Student: An aspartate in one of the target's loops lies where the binder's first and third helices both reach it. The target is a DUF7832 domain-containing protein from Ruminococcus: MAVDKADWHWDDTEKLYRKTNNVKGELTEEQQEEIWLLASNHIGLFLRWLIDRGFNELIDESDEESCVQVREGKMSGAEYLMHILDGAFCENDIKPNVRDFAVNYYDKQYFNDYGKTCPAKDLCVPCYSFISGDDDYNALRPLIDEAYEEYCREK

The starting design is a 68-residue minibinder: MKIKEEQIKPTPKQMREYNRGIEKIKDKDDLRRYVLENLGVDLSDYSEVNEDDVYRAIREAKREALAQ

Tutor: That is the target's Asp86. Every structure and binding outcome here is computed rather than measured. Each variant makes substitutions in the incumbent, the best binder so far, and is compared with it.

Student: Is Asp52 to Ser with Arg59 to Met beneficial for engaging the target?

Tutor: No, it is predicted to be highly detrimental. In the incumbent's third helix, Asp52 hydrogen-bonds to the backbone of target Met1 and Asn92, while Arg59 forms salt bridges with target Asp86 and Asp93. Both charges go, and no reliable pose emerges. Either loss could be responsible.

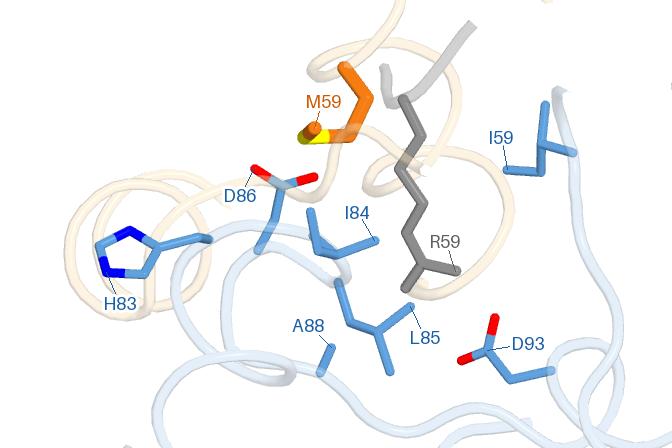
Arg59 to Met, overlaid on the incumbent's pose near target Ile59, Asp86 and Asp93, with the old side chain gray, the new orange and the target blue. Here and below, any dashes link polar atoms that lie close in one sampled model; a bond that most other predictions lack is treated as absent in the text.

Student: Evaluate Arg56 to Ile: better binder, worse, or equivalent?

Tutor: A much worse binder, by prediction. Both side chains rest against target Ile59, so the contacts don't explain it. Perhaps arginine's charge suits this acidic neighborhood.

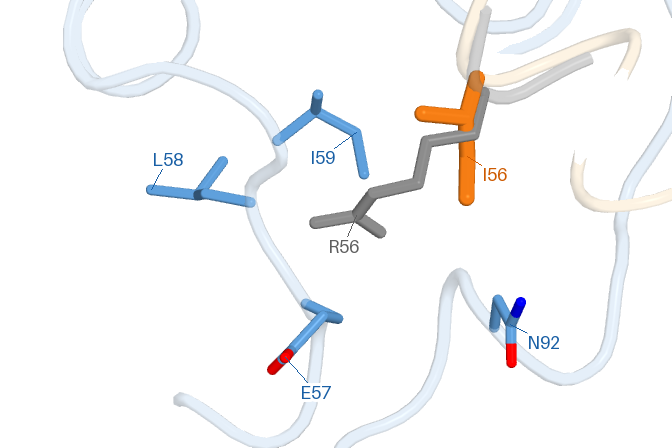
Arg56 to Ile beside target Glu57, Leu58, Ile59 and Asn92.

Student: Weaker or stronger with Glu60 to Leu?

Tutor: Neither, as modelled, so it is not kept. Leucine lies against target Ile59 just as glutamate does, suggesting that this contact needs no charge and gains little from extra hydrophobicity.

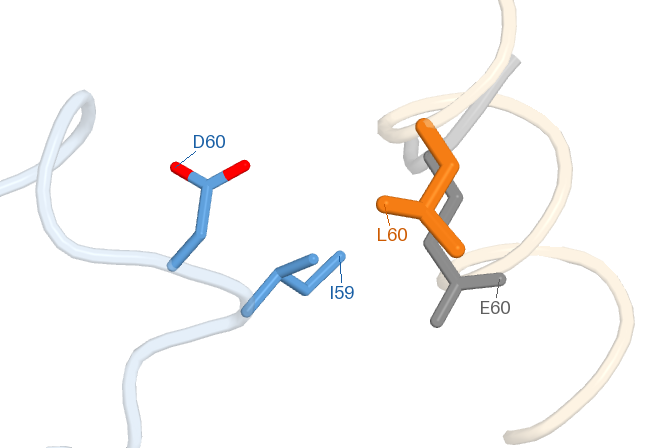
Glu60 to Leu beside target Ile59 and Asp60.

Student: Does Lys13 to Glu with Arg56 to Gly weaken or strengthen the grip?

Tutor: It weakens the predicted grip greatly, leaving the placement uncertain. Lys13, in the first helix, only grazes target Gln32. Glycine removes the side chain that meets target Ile59 and may loosen the third helix, but the effects cannot be separated.

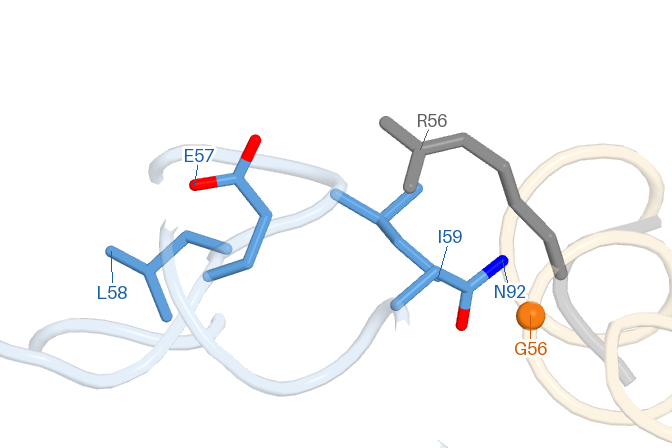
Arg56 to Gly, overlaid on the incumbent's pose near target Ile59 and Asn92.

Student: Suppose Tyr55 to Met were present. Would the binder be poorer?

Tutor: Yes, far poorer in the prediction. Tyr55, in the third helix, lies against target Asp86, Ala88 and Cys90. Methionine keeps the latter two but loses Asp86, as does binder Tyr18. The broad ring may help seat both helices.

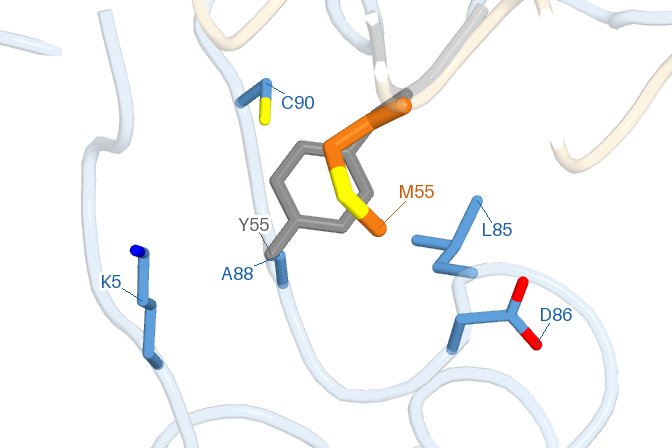
Tyr55 to Met near target Asp86, Ala88 and Cys90.

Student: Is Tyr55 to Leu beneficial, then?

Tutor: No, it is computed to be very detrimental, with no dependable pose. Like methionine, leucine is hydrophobic but lacks the ring and hydroxyl, so hydrophobicity alone seems insufficient.

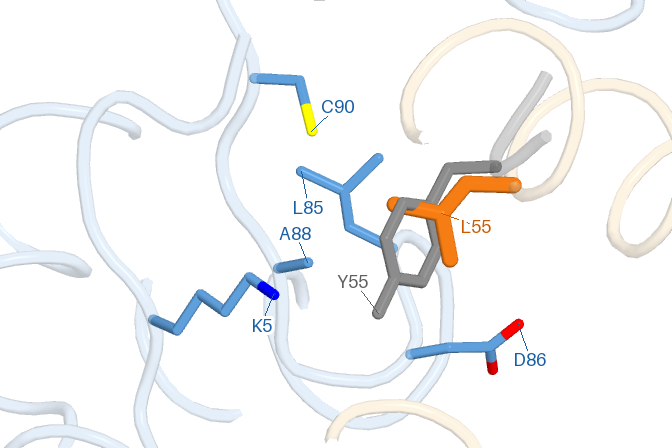
Tyr55 to Leu near target Leu85, Asp86 and Ala88.

Student: Better, worse or equivalent with Arg59 to Glu?

Tutor: Predicted binding is far worse, and the pose is unresolved. Besides its salt bridges, Arg59 donates hydrogen bonds to the backbone of target Leu85 and Ala88. Glutamate cannot, and the nearby aspartates probably repel it.

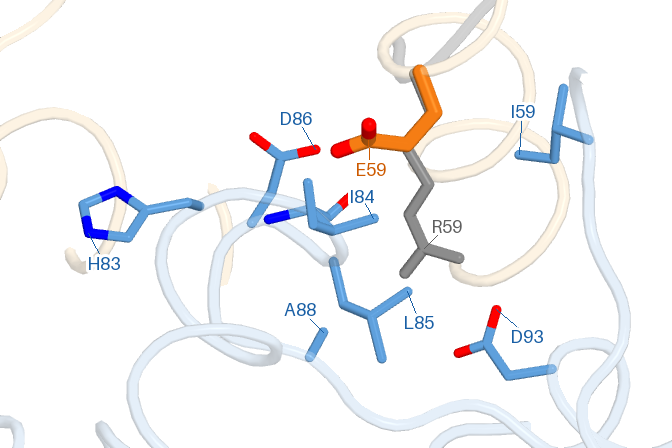
Arg59 to Glu, overlaid on the incumbent's pose near target Leu85, Asp86 and Asp93.

Student: Weaker or stronger with Pro12 to Gln and Arg56 to Ala?

Tutor: Much weaker, as computed, with no settled placement. Pro12, early in the first helix, sits against target Gln32 and Glu33. Every Arg56 replacement so far accompanies a large drop, so glutamine need not be the cause.

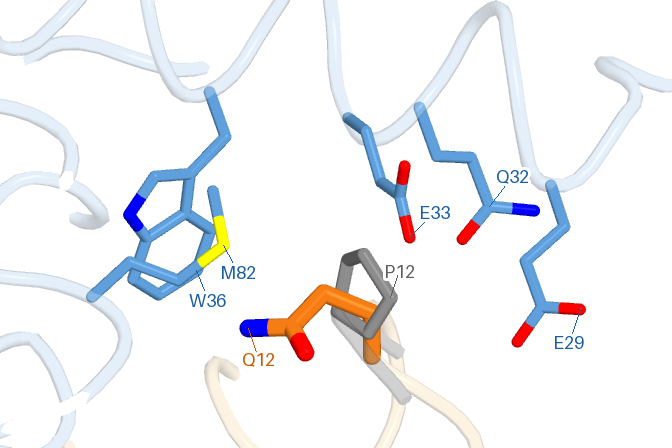
Pro12 to Gln, overlaid on the incumbent's pose near target Gln32, Glu33 and Trp36.

Student: What do Asn19 to Lys and Glu60 to Lys do to the grip?

Tutor: They are expected to weaken it sharply, and no clear pose remains. Asn19 hydrogen-bonds from the first helix to the backbone of target Asp86, where lysine may be too long. Position 60 tolerates leucine, but that doesn't clear lysine there.

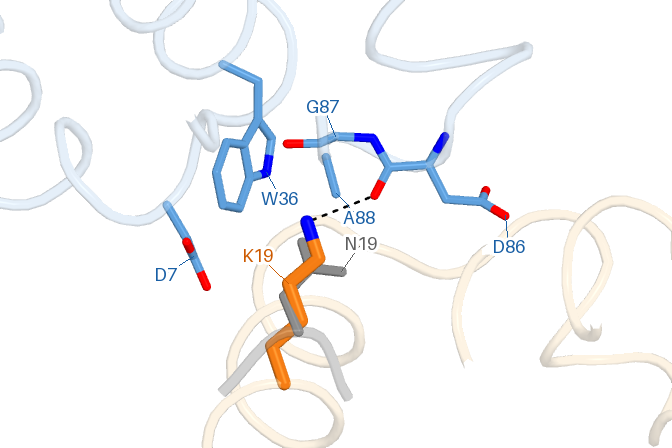
Asn19 to Lys near target Asp86 and Gly87.

Student: With Glu51 to Leu and Lys62 to Glu, would the binder be poorer?

Tutor: Yes, much poorer by prediction, without a trustworthy pose. From the third helix, Glu51 pairs with target Lys5 and Lys62 with target Asp86. One substitution removes a complementary charge and the other reverses one; either may matter.

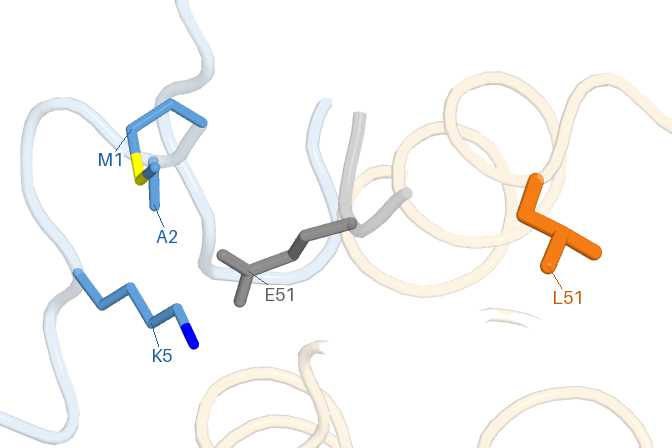
Glu51 to Leu, overlaid on the incumbent's pose near target Met1, Ala2 and Lys5.

Student: Does Asp52 to Tyr benefit engagement?

Tutor: No, it is modelled as detrimental. Tyrosine leans on target Cys90 and Asn92 but gives up aspartate's hydrogen bonds to the target backbone. The added packing apparently doesn't repay them.

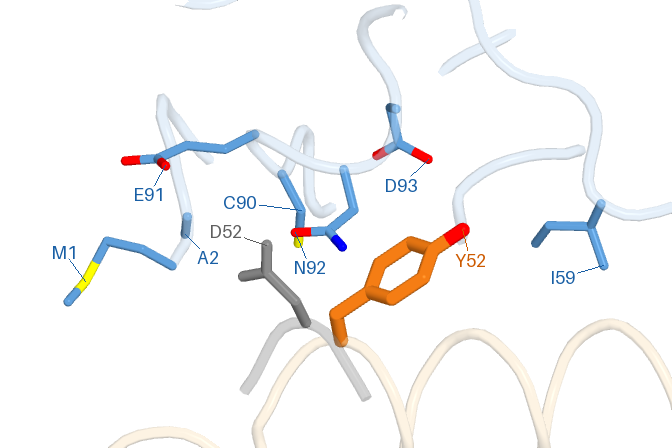
Asp52 to Tyr near target Met1, Cys90 and Asn92.

Student: Evaluate Glu51 to Lys.

Tutor: A far worse binder in the prediction, with its placement in doubt. Glu51 hydrogen-bonds to the backbone of target Ala2 as well as pairing with Lys5. A positive charge here probably turns attraction into repulsion.

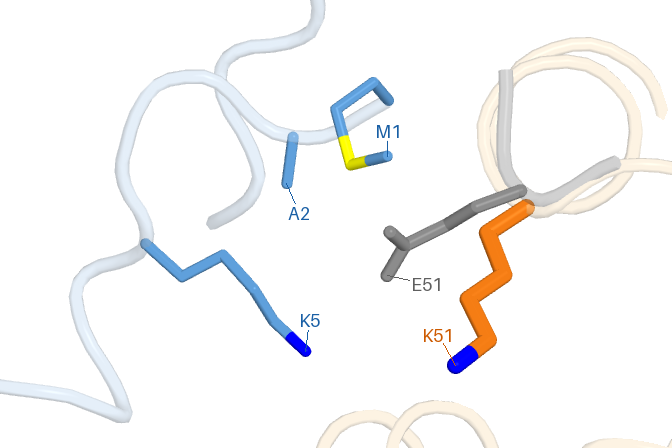
Glu51 to Lys near target Ala2 and Lys5.

Student: Weaker or stronger with Pro12 to Asn and Tyr18 to Asp?

Tutor: Far weaker, as modelled. Asparagine gains hydrogen bonds to target Glu29 and Trp36. However, Tyr18 in the first helix packs against and hydrogen-bonds to target Asp86, whereas aspartate holds no lasting contact. That loss is a plausible cause, though not isolated.

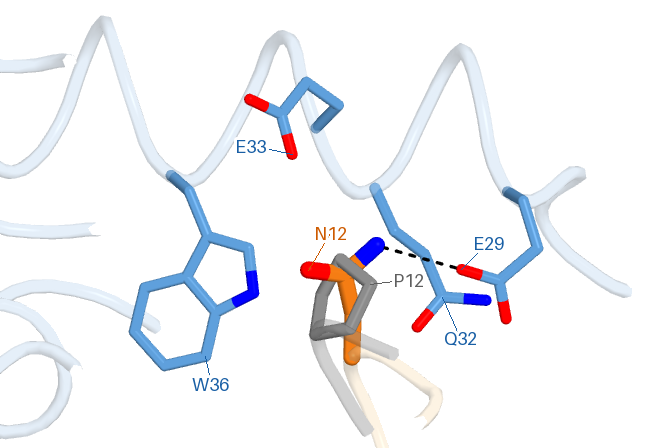
Pro12 to Asn near target Glu29, Gln32 and Trp36.

Student: Do Met15 to Arg and Lys62 to Glu tighten or loosen the grip?

Tutor: They loosen the computed grip greatly, and no convincing pose appears. Met15, in the first helix, nestles against target Trp36, Met82 and Asp86. Arginine puts charge in that largely nonpolar spot, while glutamate at 62 would face target Asp86. Both are suspects.

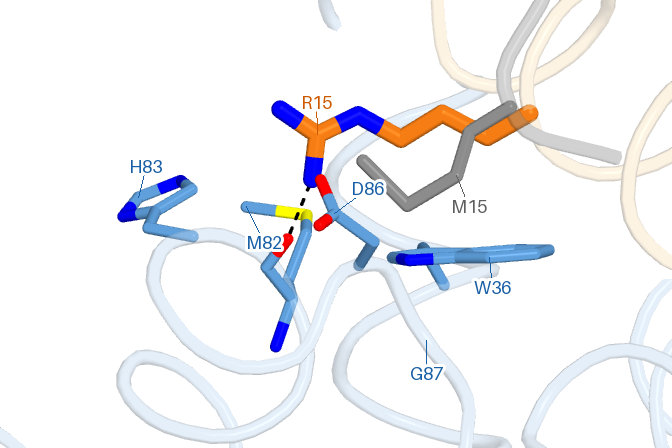
Met15 to Arg near target Trp36, Met82 and Asp86.

Student: Suppose Pro12 to Val were present. Would the binder be poorer?

Tutor: No, it is predicted to be better, and becomes the incumbent. Valine keeps proline's contacts with target Gln32 and Glu33 and also reaches Trp10 and Trp36. Its nonpolar branches probably suit those rings, outweighing small losses at binder Glu51 and Tyr55.

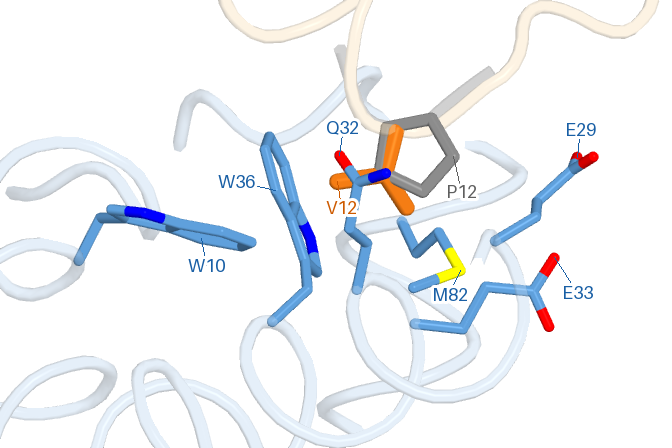
Pro12 to Val near target Trp10, Gln32, Glu33 and Trp36.

Student: On that incumbent, is Arg16 to Tyr with Tyr55 to Met beneficial?

Tutor: No, the prediction is strongly detrimental, with no reliable pose. Arg16, in the first helix, pairs with target Asp7 and lies against Trp10 and Trp36. Tyrosine cannot make that salt bridge, but Tyr55 to Met is costly alone, so position 16's share is unknown.

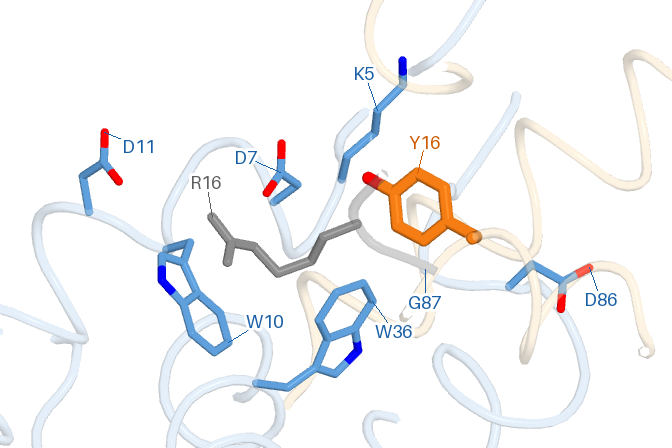
Arg16 to Tyr, overlaid on the incumbent's pose near target Asp7, Trp10 and Trp36.

Student: Better, worse or equivalent with Glu23 to Asp?

Tutor: Equivalent, as computed, so glutamate stays. The shorter acid still reaches from the first helix to pair with target Lys5 and hydrogen-bond to Trp8, so either length seems to serve.

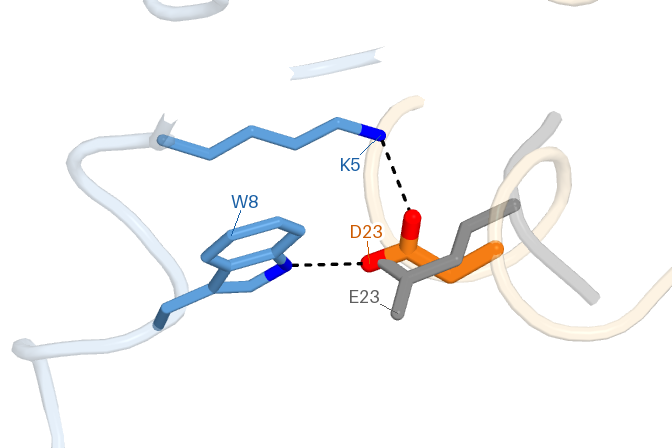
Glu23 to Asp beside target Lys5 and Trp8.

Student: Weaker or stronger with Met1 to Leu and Lys62 to Arg?

Tutor: Stronger, by prediction, and both are kept. The binder's first residue has no steady target contact either way. Arginine preserves the salt bridge to target Asp86, and its guanidinium may fit the carboxylate better, but neither substitution is tested alone.

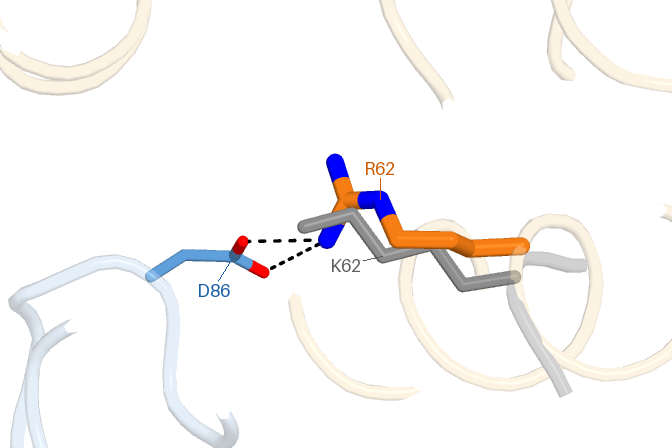
Lys62 to Arg beside target Asp86.

Student: Which design is best overall?

Tutor: That one, carrying Met1 to Leu, Pro12 to Val and Lys62 to Arg. Its predicted binding is far better than the start's, with a confidently modelled interface: LKIKEEQIKPTVKQMREYNRGIEKIKDKDDLRRYVLENLGVDLSDYSEVNEDDVYRAIREARREALAQ

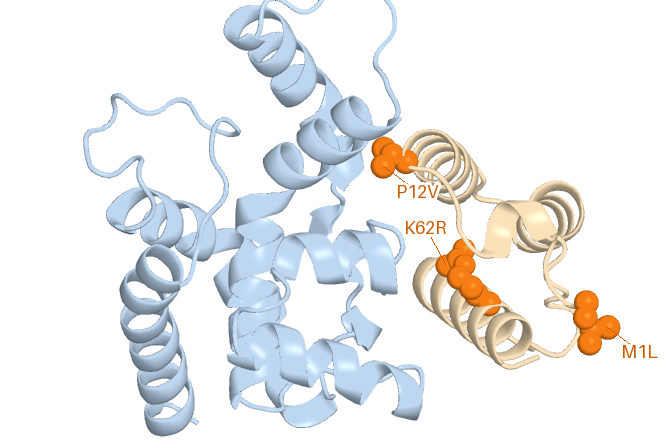
The final complex, with the target pale blue, the binder pale orange and side chains changed from the start as orange spheres.

Student: What does this target want from a binder?

Tutor: The predictions favor surrounding target Asp86 with binder Tyr18, Asn19, Tyr55 and a positive residue at 62. They favor nonpolar Val12 and Met15 at the target's tryptophans, Arg16 and Arg20 toward its Asp7, acids at 23 and 51 toward its Lys5, and Asp52 against its backbone. Support for binder positions 15, 16, 18, 19 and 62 comes from contacts and paired substitutions, and for 20 from contacts alone.

They also favor keeping Arg56 and Arg59, although both only pack against target Ile59 in the final model. Position 60 accepts leucine, and 23 either acid. They disfavor reversing the charge at 51 or 59, a bulky ring at 52, and methionine or leucine in place of Tyr55.